# Designing a minibinder for a head-to-tail adaptor

Target, a head-to-tail adaptor or one domain of it: MAELTPADVEQYTRKRLDKTDAETARLLAVGLSAVRQFCGWHVSPVKESHEVELDGPGGRLLALPTLKLIALTEVTEDGKALDVSTLYVSKRGLVRKKNGGFWSPHYGAITVTMNHGVEDADAFNAAVLSFIDRLSKAPTGGDPIAVGPFRWAEQKTVSRSAFSATELSILEQYRLESPA

Starting binder, 69 residues: DWLLEAAYSLFESFNDSPHKRRAALRTYRAEREYRAAGESGRAYRRLVRDVAAVVRRFLPLMLEDAARQ

Computed backbone of the complex, before any changes:
Amino acid sequence: MAELTPADVEQYTRKRLDKTDAETARLLAVGLSAVRQFCGWHVSPVKESHEVELDGPGGRLLALPTLKLIALTEVTEDGKALDVSTLYVSKRGLVRKKNGGFWSPHYGAITVTMNHGVEDADAFNAAVLSFIDRLSKAPTGGDPIAVGPFRWAEQKTVSRSAFSATELSILEQYRLESPA
Amino acid sequence: DWLLEAAYSLFESFNDSPHKRRAALRTYRAEREYRAAGESGRAYRRLVRDVAAVVRRFLPLMLEDAARQ
Repeated sequence: MAELTPADVEQYTRKRLDKTDAETARLLAVGLSAVRQFCGWHVSPVKESHEVELDGPGGRLLALPTLKLIALTEVTEDGKALDVSTLYVSKRGLVRKKNGGFWSPHYGAITVTMNHGVEDADAFNAAVLSFIDRLSKAPTGGDPIAVGPFRWAEQKTVSRSAFSATELSILEQYRLESPA
Repeated sequence: DWLLEAAYSLFESFNDSPHKRRAALRTYRAEREYRAAGESGRAYRRLVRDVAAVVRRFLPLMLEDAARQ
């Protein structure tokens, strides 16, 4: 599935926003970035050969930053490549060692290469477009951070209050749970 | 540790359910707490209780998801 485009924004807003206008492209970029920050991962489209560095969980369960894992192609632990066939791997991004062993507890100890993402993301895209449309009408000039309540401790993150109830009902389905 | 392996294996037996990730992460949290408490008999009873609660909460949801697949 292809990435959202300014043409998608134009169509959704019934041409109120022009696909060739730089402001439409800006709203798409900042809106999509804000939604992905809220979800904790890119969600869609499918990314291939995505390399991610993770802190070692120190226990039996490694949680990858994805809700839709297509393939886990490489895993390195403390600089040592592991044979992926020795791992239990879940479509929901959970990885355990078949021998029941523990993952390293060290910061930055795990590197994975994976293909992941939601292939059919129409609901996600609809929520993103709904948010962009509302953002384009906001008195804040389309700044996602300024739409939600401003908190001194969380000033750089998009809060739940930035989204409508309908948008939240969809986006929460794509949101990563905090690991432990 | 037989209990934790059984729990993780149970959750992994479901093909595609968002609830299995939630269940596994909560079980992992209980695992971490058990080890942090020194793996005492009291800590083990708490681990058993916490894992049982995760199973009671999420197993019906995972079974419902499996029935729709």

The target site combines strands and loops. It offers positive charges at Arg60, Lys91, Arg92 and Arg96, hydrophobic surface at Leu61, Leu67 and Leu94, and a negative charge at Glu177. The binder meets it with two helices and their connecting loop.

All structures and binding changes here are computed predictions, not measurements. Each step mutates the binder and is compared with the best design so far.

## Step 1: Y8D + Y28D

Binder Tyr8 rests against target Arg60, Leu61 and Arg96. Binder Tyr28 covers target Pro57, Gly59 and Leu61 and hydrogen-bonds to the Pro57 backbone. Does Y8D + Y28D damage binding?

Result: It does; predicted binding suffers. Asp8 pairs with target Arg96, Asp28 keeps only Leu61, and the binder shifts, losing its Glu5 salt bridges. Lost aromatic packing may be responsible, but this step cannot separate the mutations.

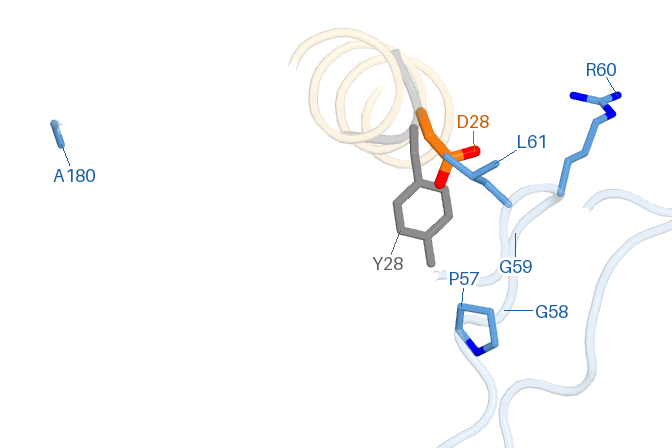
Y28D near target Pro57, Gly59 and Leu61, with the old side chain gray, the new one orange and target residues blue. Only one of the repeated predictions is pictured each time, with dashes for its possible hydrogen bonds; the text goes by what most predictions agree on, which may be fewer bonds.

## Step 2: E12K

Binder Glu12, in helix 1, grazes target Arg96. Is E12K bad news for binding?

Result: Yes, predicted binding is far worse, and no reliable pose emerges. A positive charge beside target Arg96 probably brings repulsion.

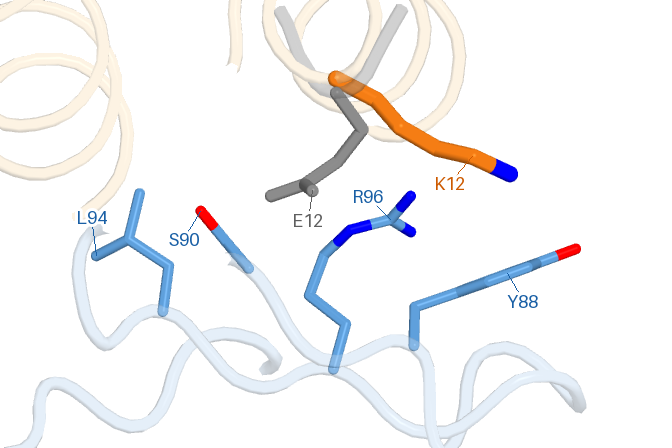
E12K with target Tyr88, Ser90, Leu94 and Arg96.

## Step 3: K20M

Binder Lys20, in helix 2, only brushes target Ser90, Arg92 and Leu94. What do you predict K20M does to target engagement?

Result: Much stronger engagement is predicted, and K20M is carried forward. Met20 packs against target Arg92 and Leu94. Binder Asn15 gains contacts with target Ser90 and Lys91, while binder Asp16 loses its salt bridge to Arg92. Methionine likely adds hydrophobic contact while removing charge repulsion.

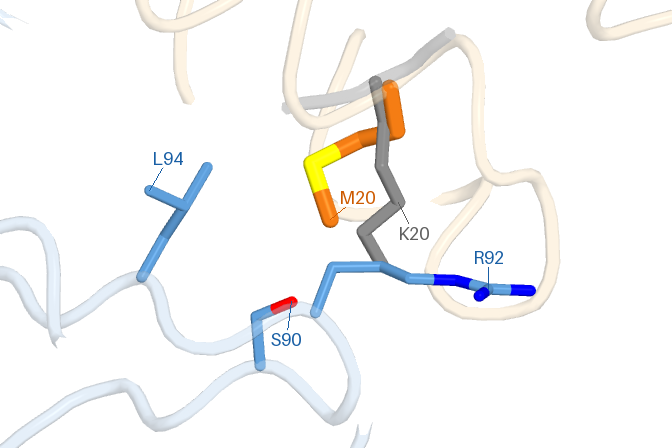
K20M with target Ser90, Arg92 and Leu94.

## Step 4: L4I

Binder Leu4, in helix 1, scarcely reaches target Arg60. Does L4I improve binding, or is it a liability?

Result: Neither; it is predicted to be neutral and is not kept. Ile4 is just as peripheral, which may explain this, although binder Leu25 gains contact with target Glu177.

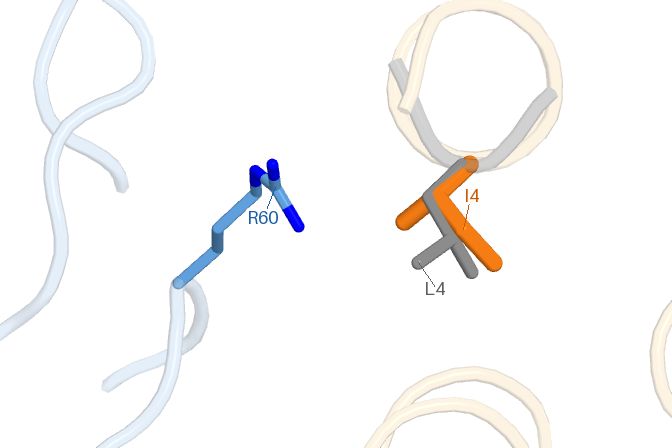
L4I beside target Arg60.

## Step 5: N15P + M20A

Binder Asn15, in the loop, hydrogen-bonds to target Ser90 and the Lys91 backbone. Binder Met20 lies against target Arg92 and Leu94. Does N15P + M20A damage binding?

Result: It does; modelled binding weakens. Pro15 only skims target Lys91 and Arg92, Ala20 makes no lasting contact, and binder Arg21 loses hydrogen bonds to target Leu64 and Thr66. Proline cannot donate a hydrogen bond and alanine is short, so either could contribute.

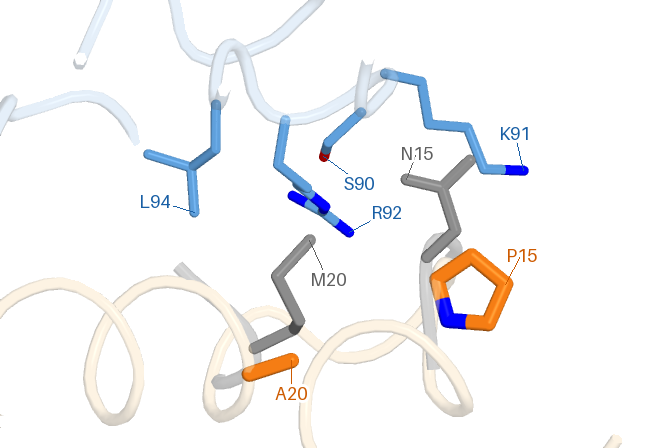
N15P + M20A with target Ser90, Lys91, Arg92 and Leu94.

## Step 6: E12Y

In the best design so far, Glu12 forms a salt bridge with target Arg96. Is E12Y bad news for binding?

Result: Yes, binding is expected to fall. Tyr12 packs against target Val89 and Ser90 and hydrogen-bonds to the Val89 backbone. This apparently fails to repay the lost salt bridge and reduced contact at binder Tyr8 and Asn15.

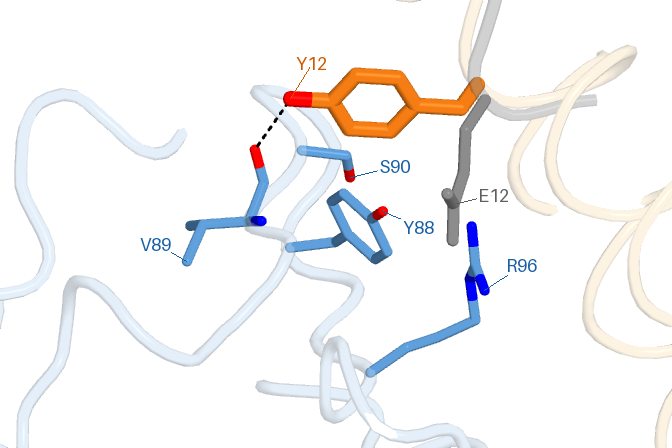
E12Y with target Tyr88, Val89, Ser90 and Arg96.

## Step 7: L4E + Y28I

Binder Leu4 grazes target Arg60, while binder Tyr28 lies over target Pro57, Gly59 and Leu61. What does L4E + Y28I mean for engagement?

Result: Far weaker engagement is predicted. With no dependable pose, contacts cannot explain the drop or assign it to either mutation.

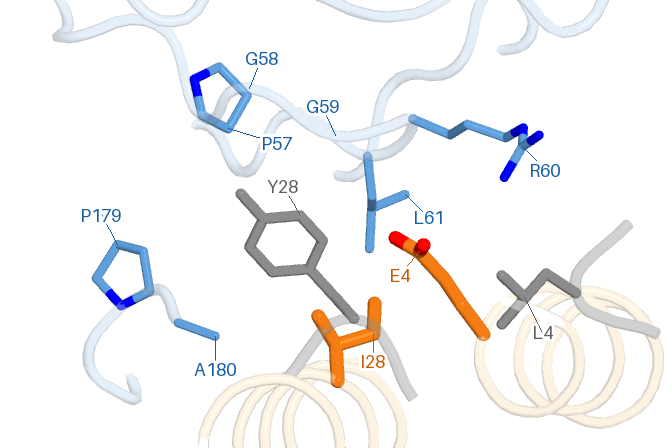
L4E + Y28I with target Pro57, Gly59, Arg60 and Leu61.

## Step 8: M20T

Binder Met20 sits against target Arg92 and Leu94. Does M20T improve binding, or is it a liability?

Result: It is a predicted liability. Thr20 hardly reaches target Leu94, and binder Asn15 loses its hydrogen bond to target Ser90. Threonine is probably too short to fill the space.

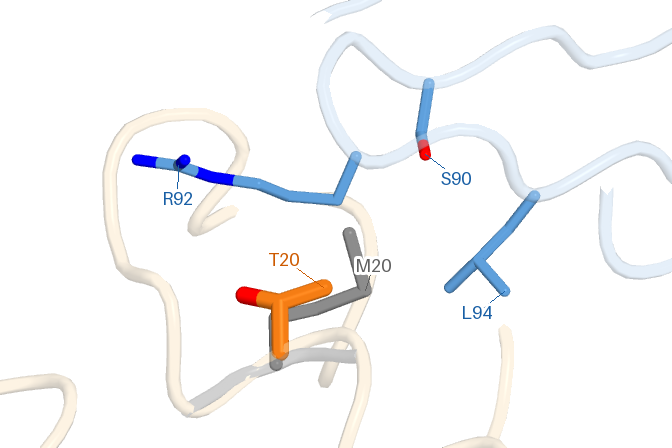
M20T with target Ser90, Arg92 and Leu94.

## Step 9: R21Q

Binder Arg21, in helix 2, hydrogen-bonds to the backbone of target Leu64, Thr66 and Arg92 and leans on Leu67 and Leu94. Does R21Q damage binding?

Result: It does; predicted binding suffers badly. Gln21 still touches target Leu67 and Leu94, but bonds to the Glu177 backbone instead. Glutamine seems to lack the reach and the hydrogen-bond donors for arginine's network.

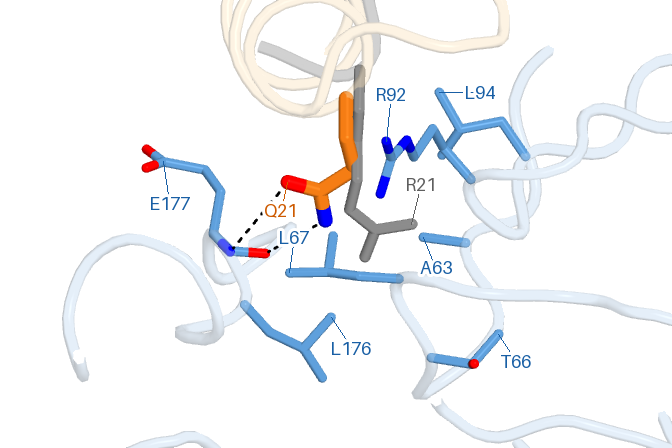
R21Q with target Thr66, Leu67, Arg92, Leu94 and Glu177.

## Step 10: R21F

Binder Arg21 combines those backbone hydrogen bonds with packing against target Leu67 and Leu94. Is R21F bad news for binding?

Result: Yes, computed binding falls sharply, and the binder cannot be placed with confidence. A phenyl ring donates no hydrogen bonds, so both replacements suggest that the backbone network matters.

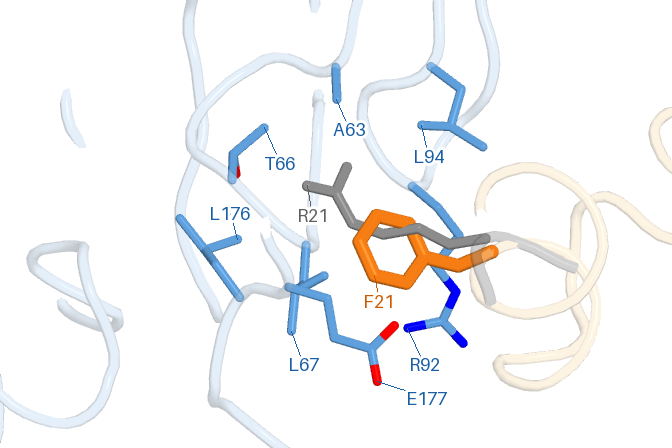
R21F with target Thr66, Leu67, Arg92 and Leu94.

## Step 11: L25Y

Binder Leu25, in helix 2, touches target Pro179. What do you expect L25Y to do to engagement?

Result: Modelled engagement is much weaker. Tyr25 meets target Ala63 and Glu177 instead, and the Glu177 salt bridge passes from binder Arg22 to Arg21. The larger ring may crowd this region, though the contacts do not explain so large a loss.

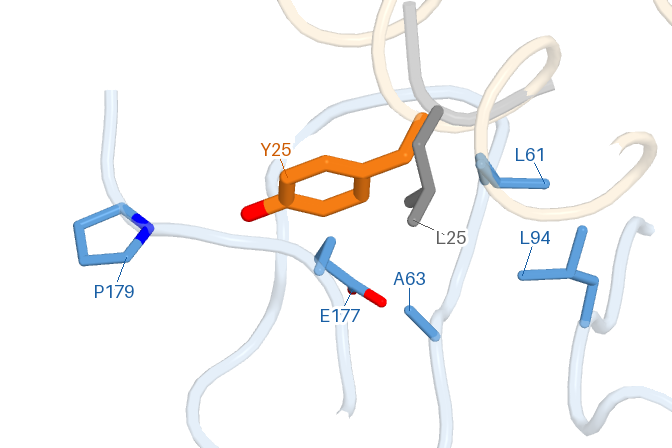
L25Y with target Ala63, Glu177 and Pro179.

## Step 12: P18E

Binder Pro18, early in helix 2, rests on target Arg92. Does P18E improve binding, or is it a liability?

Result: Neither; predicted binding is about level, and Pro18 stays. Glu18 makes only faint contact with target Arg92. Gains elsewhere, such as binder Glu12 against target Tyr88, may offset losses at binder Tyr8 and Asn15.

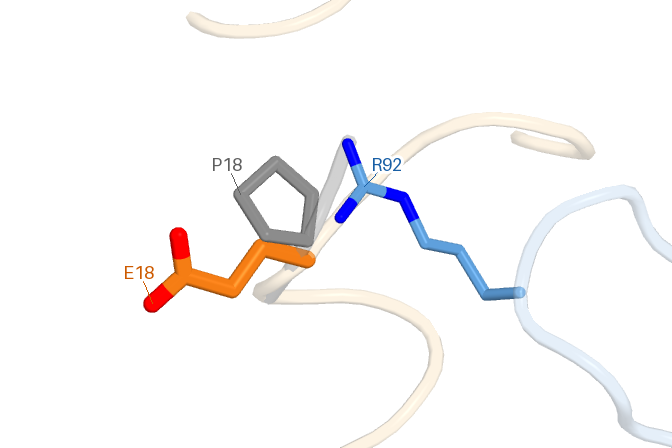
P18E beside target Arg92.

## Step 13: A24W

Binder Ala24, in helix 2, lies just within reach of target Leu61 and Leu94. Does A24W damage binding?

Result: It does, and the predicted loss is large. Trp24 contacts target Leu61, Leu94 and Arg96, but binder Glu5 loses its salt bridges and binder Tyr8 leaves target Arg60. The bulky ring probably displaces helix 1.

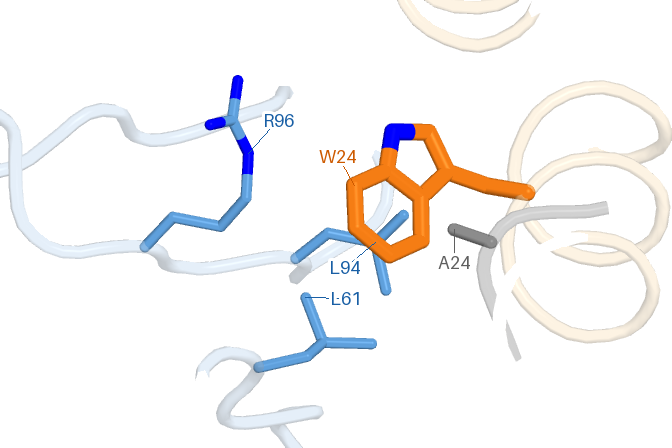
A24W with target Leu61, Leu94 and Arg96.

## Step 14: N15D

Binder Asn15 packs against target Ser90 and Lys91, hydrogen-bonding to Ser90 and the Lys91 backbone. Is N15D bad news for binding?

Result: No, predicted binding improves, and N15D is carried forward. Asp15 makes the same contacts, so the gain plausibly comes from placing a negative charge of similar shape near target Lys91 and Arg92.

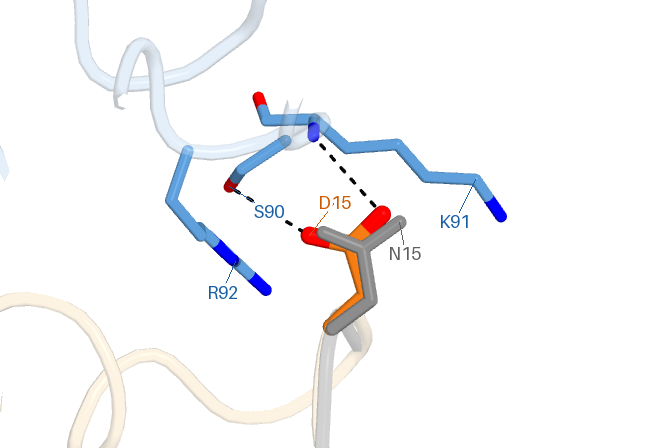
N15D with target Ser90, Lys91 and Arg92.

## Step 15: Y28S

Binder Tyr28 bonds to the target Pro57 backbone and covers Pro57, Gly59 and Leu61. What is the consequence of Y28S for engagement?

Result: Little change is predicted, and the mutation is not kept. Ser28 retains only target Leu61, suggesting that the ring and its hydrogen bond are dispensable.

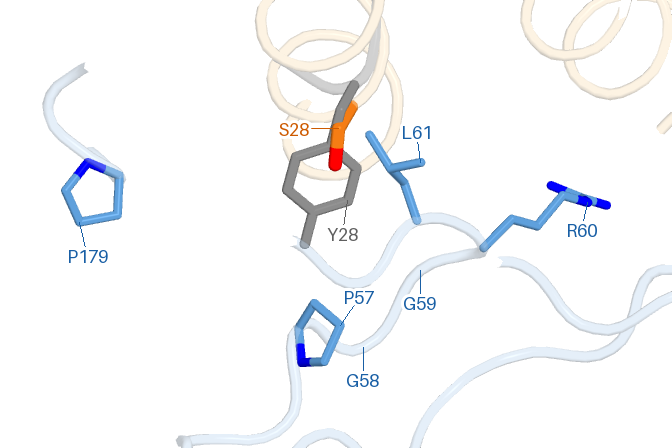
Y28S with target Pro57, Gly59 and Leu61.

## Step 16: R22K + Y28D

Binder Arg22, in helix 2, lies against target Glu177, and binder Tyr28 still covers target Pro57, Gly59 and Leu61. Does R22K + Y28D improve binding, or is it a liability?

Result: It improves predicted binding, and both mutations are carried forward. Lys22 has no persistent contact, Asp28 touches target Leu61, and binder Arg32 takes over the bond to the Pro57 backbone. Negative charge near target Arg60 may help, but neither mutation is isolated. In hindsight, Y8D is the likelier problem in step 1.

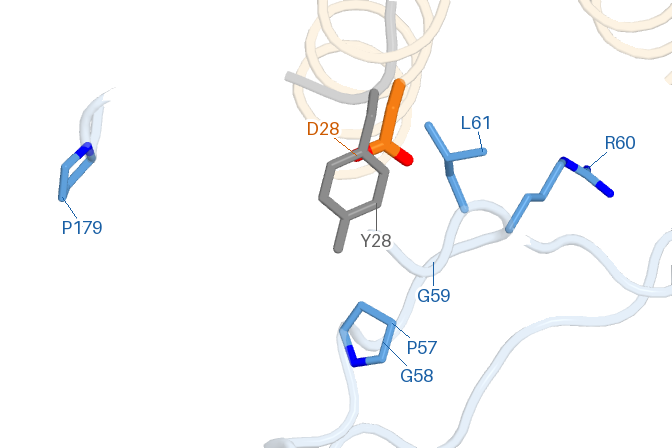
Y28D with target Pro57, Arg60 and Leu61.

## Step 17: D16I + M20I

Binder Asp16, in the loop, has a salt bridge to target Lys91 and a backbone hydrogen bond to Arg92. Binder Met20 touches target Arg92 and Leu94. Does D16I + M20I damage binding?

Result: It does; computed binding declines. Ile16 keeps the backbone bond but loses the salt bridge, and Ile20 keeps target Arg92 but loses Leu94. Either the missing charge or the shorter, branched side chain at 20 could be responsible.

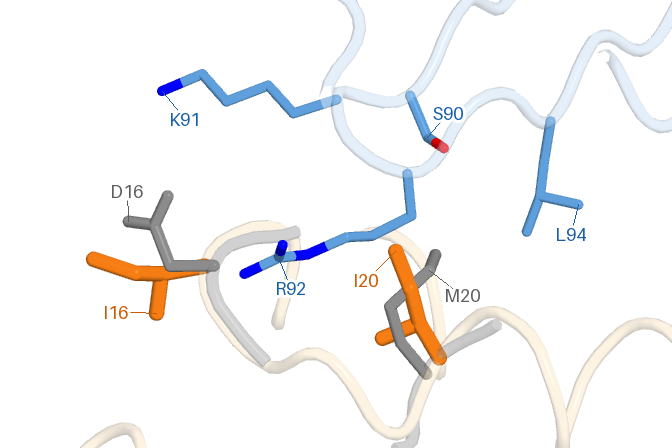
D16I + M20I with target Ser90, Lys91, Arg92 and Leu94.

## Step 18: E31Q

Binder Glu31, in helix 2, lies against target Arg60 and forms a salt bridge with it. Is E31Q bad news for binding?

Result: Yes, predicted binding is far weaker. Gln31 touches target Arg60 and Phe102 without a salt bridge, and binder Arg32 loses its bond to target Pro57. Since the shape hardly changes, lost charge is the likely cause.

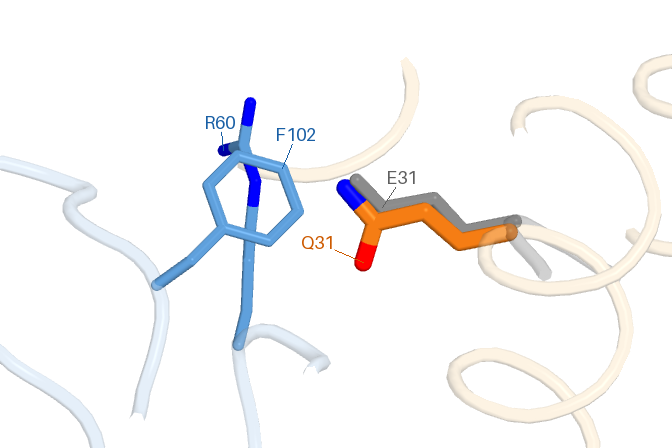
E31Q with target Arg60 and Phe102.

## The final design

The best design overall comes from step 16. It carries N15D + K20M + R22K + Y28D and is predicted to bind far better than the start, with a confidently modelled interface.

Final binder: DWLLEAAYSLFESFDDSPHMRKAALRTDRAEREYRAAGESGRAYRRLVRDVAAVVRRFLPLMLEDAARQ

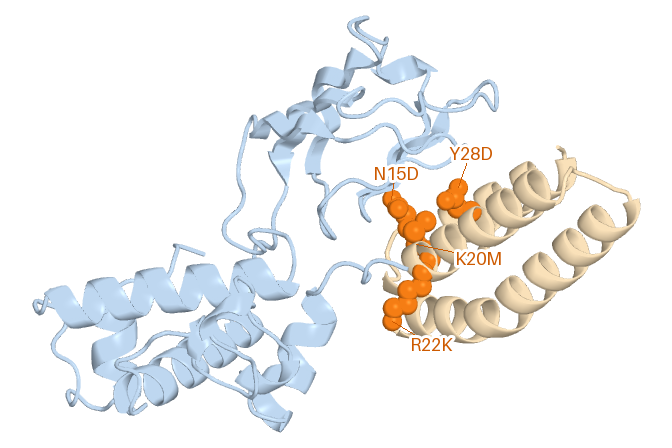
The final complex, with the target pale blue, the binder pale orange and side chains that differ from the start as orange spheres.

## What this target wants from a binder

The predictions favor acidic side chains facing the target's positive charges: binder Glu5 and Glu12 at target Arg96, binder Asp15 and Asp16 by target Lys91 and Arg92, and binder Glu31 at target Arg60. Single mutations support this at positions 12, 15 and 31. Placement matters, since an acid at 18 brings no gain.

They also favor a long, flexible hydrophobic side chain at binder position 20, where methionine spans target Arg92 and Leu94, and arginine at 21 to hydrogen-bond to the target backbone. Binder Tyr8 is probably worth keeping, although it is never changed alone, while position 28 accepts a small polar residue.

The predictions argue against lysine at binder positions 12 and 20, shorter side chains at 20, replacing Arg21, neutralizing Glu31, and bulky rings at 24 or 25. New packing is not enough when it disturbs the charge pairs and hydrogen bonds already in place.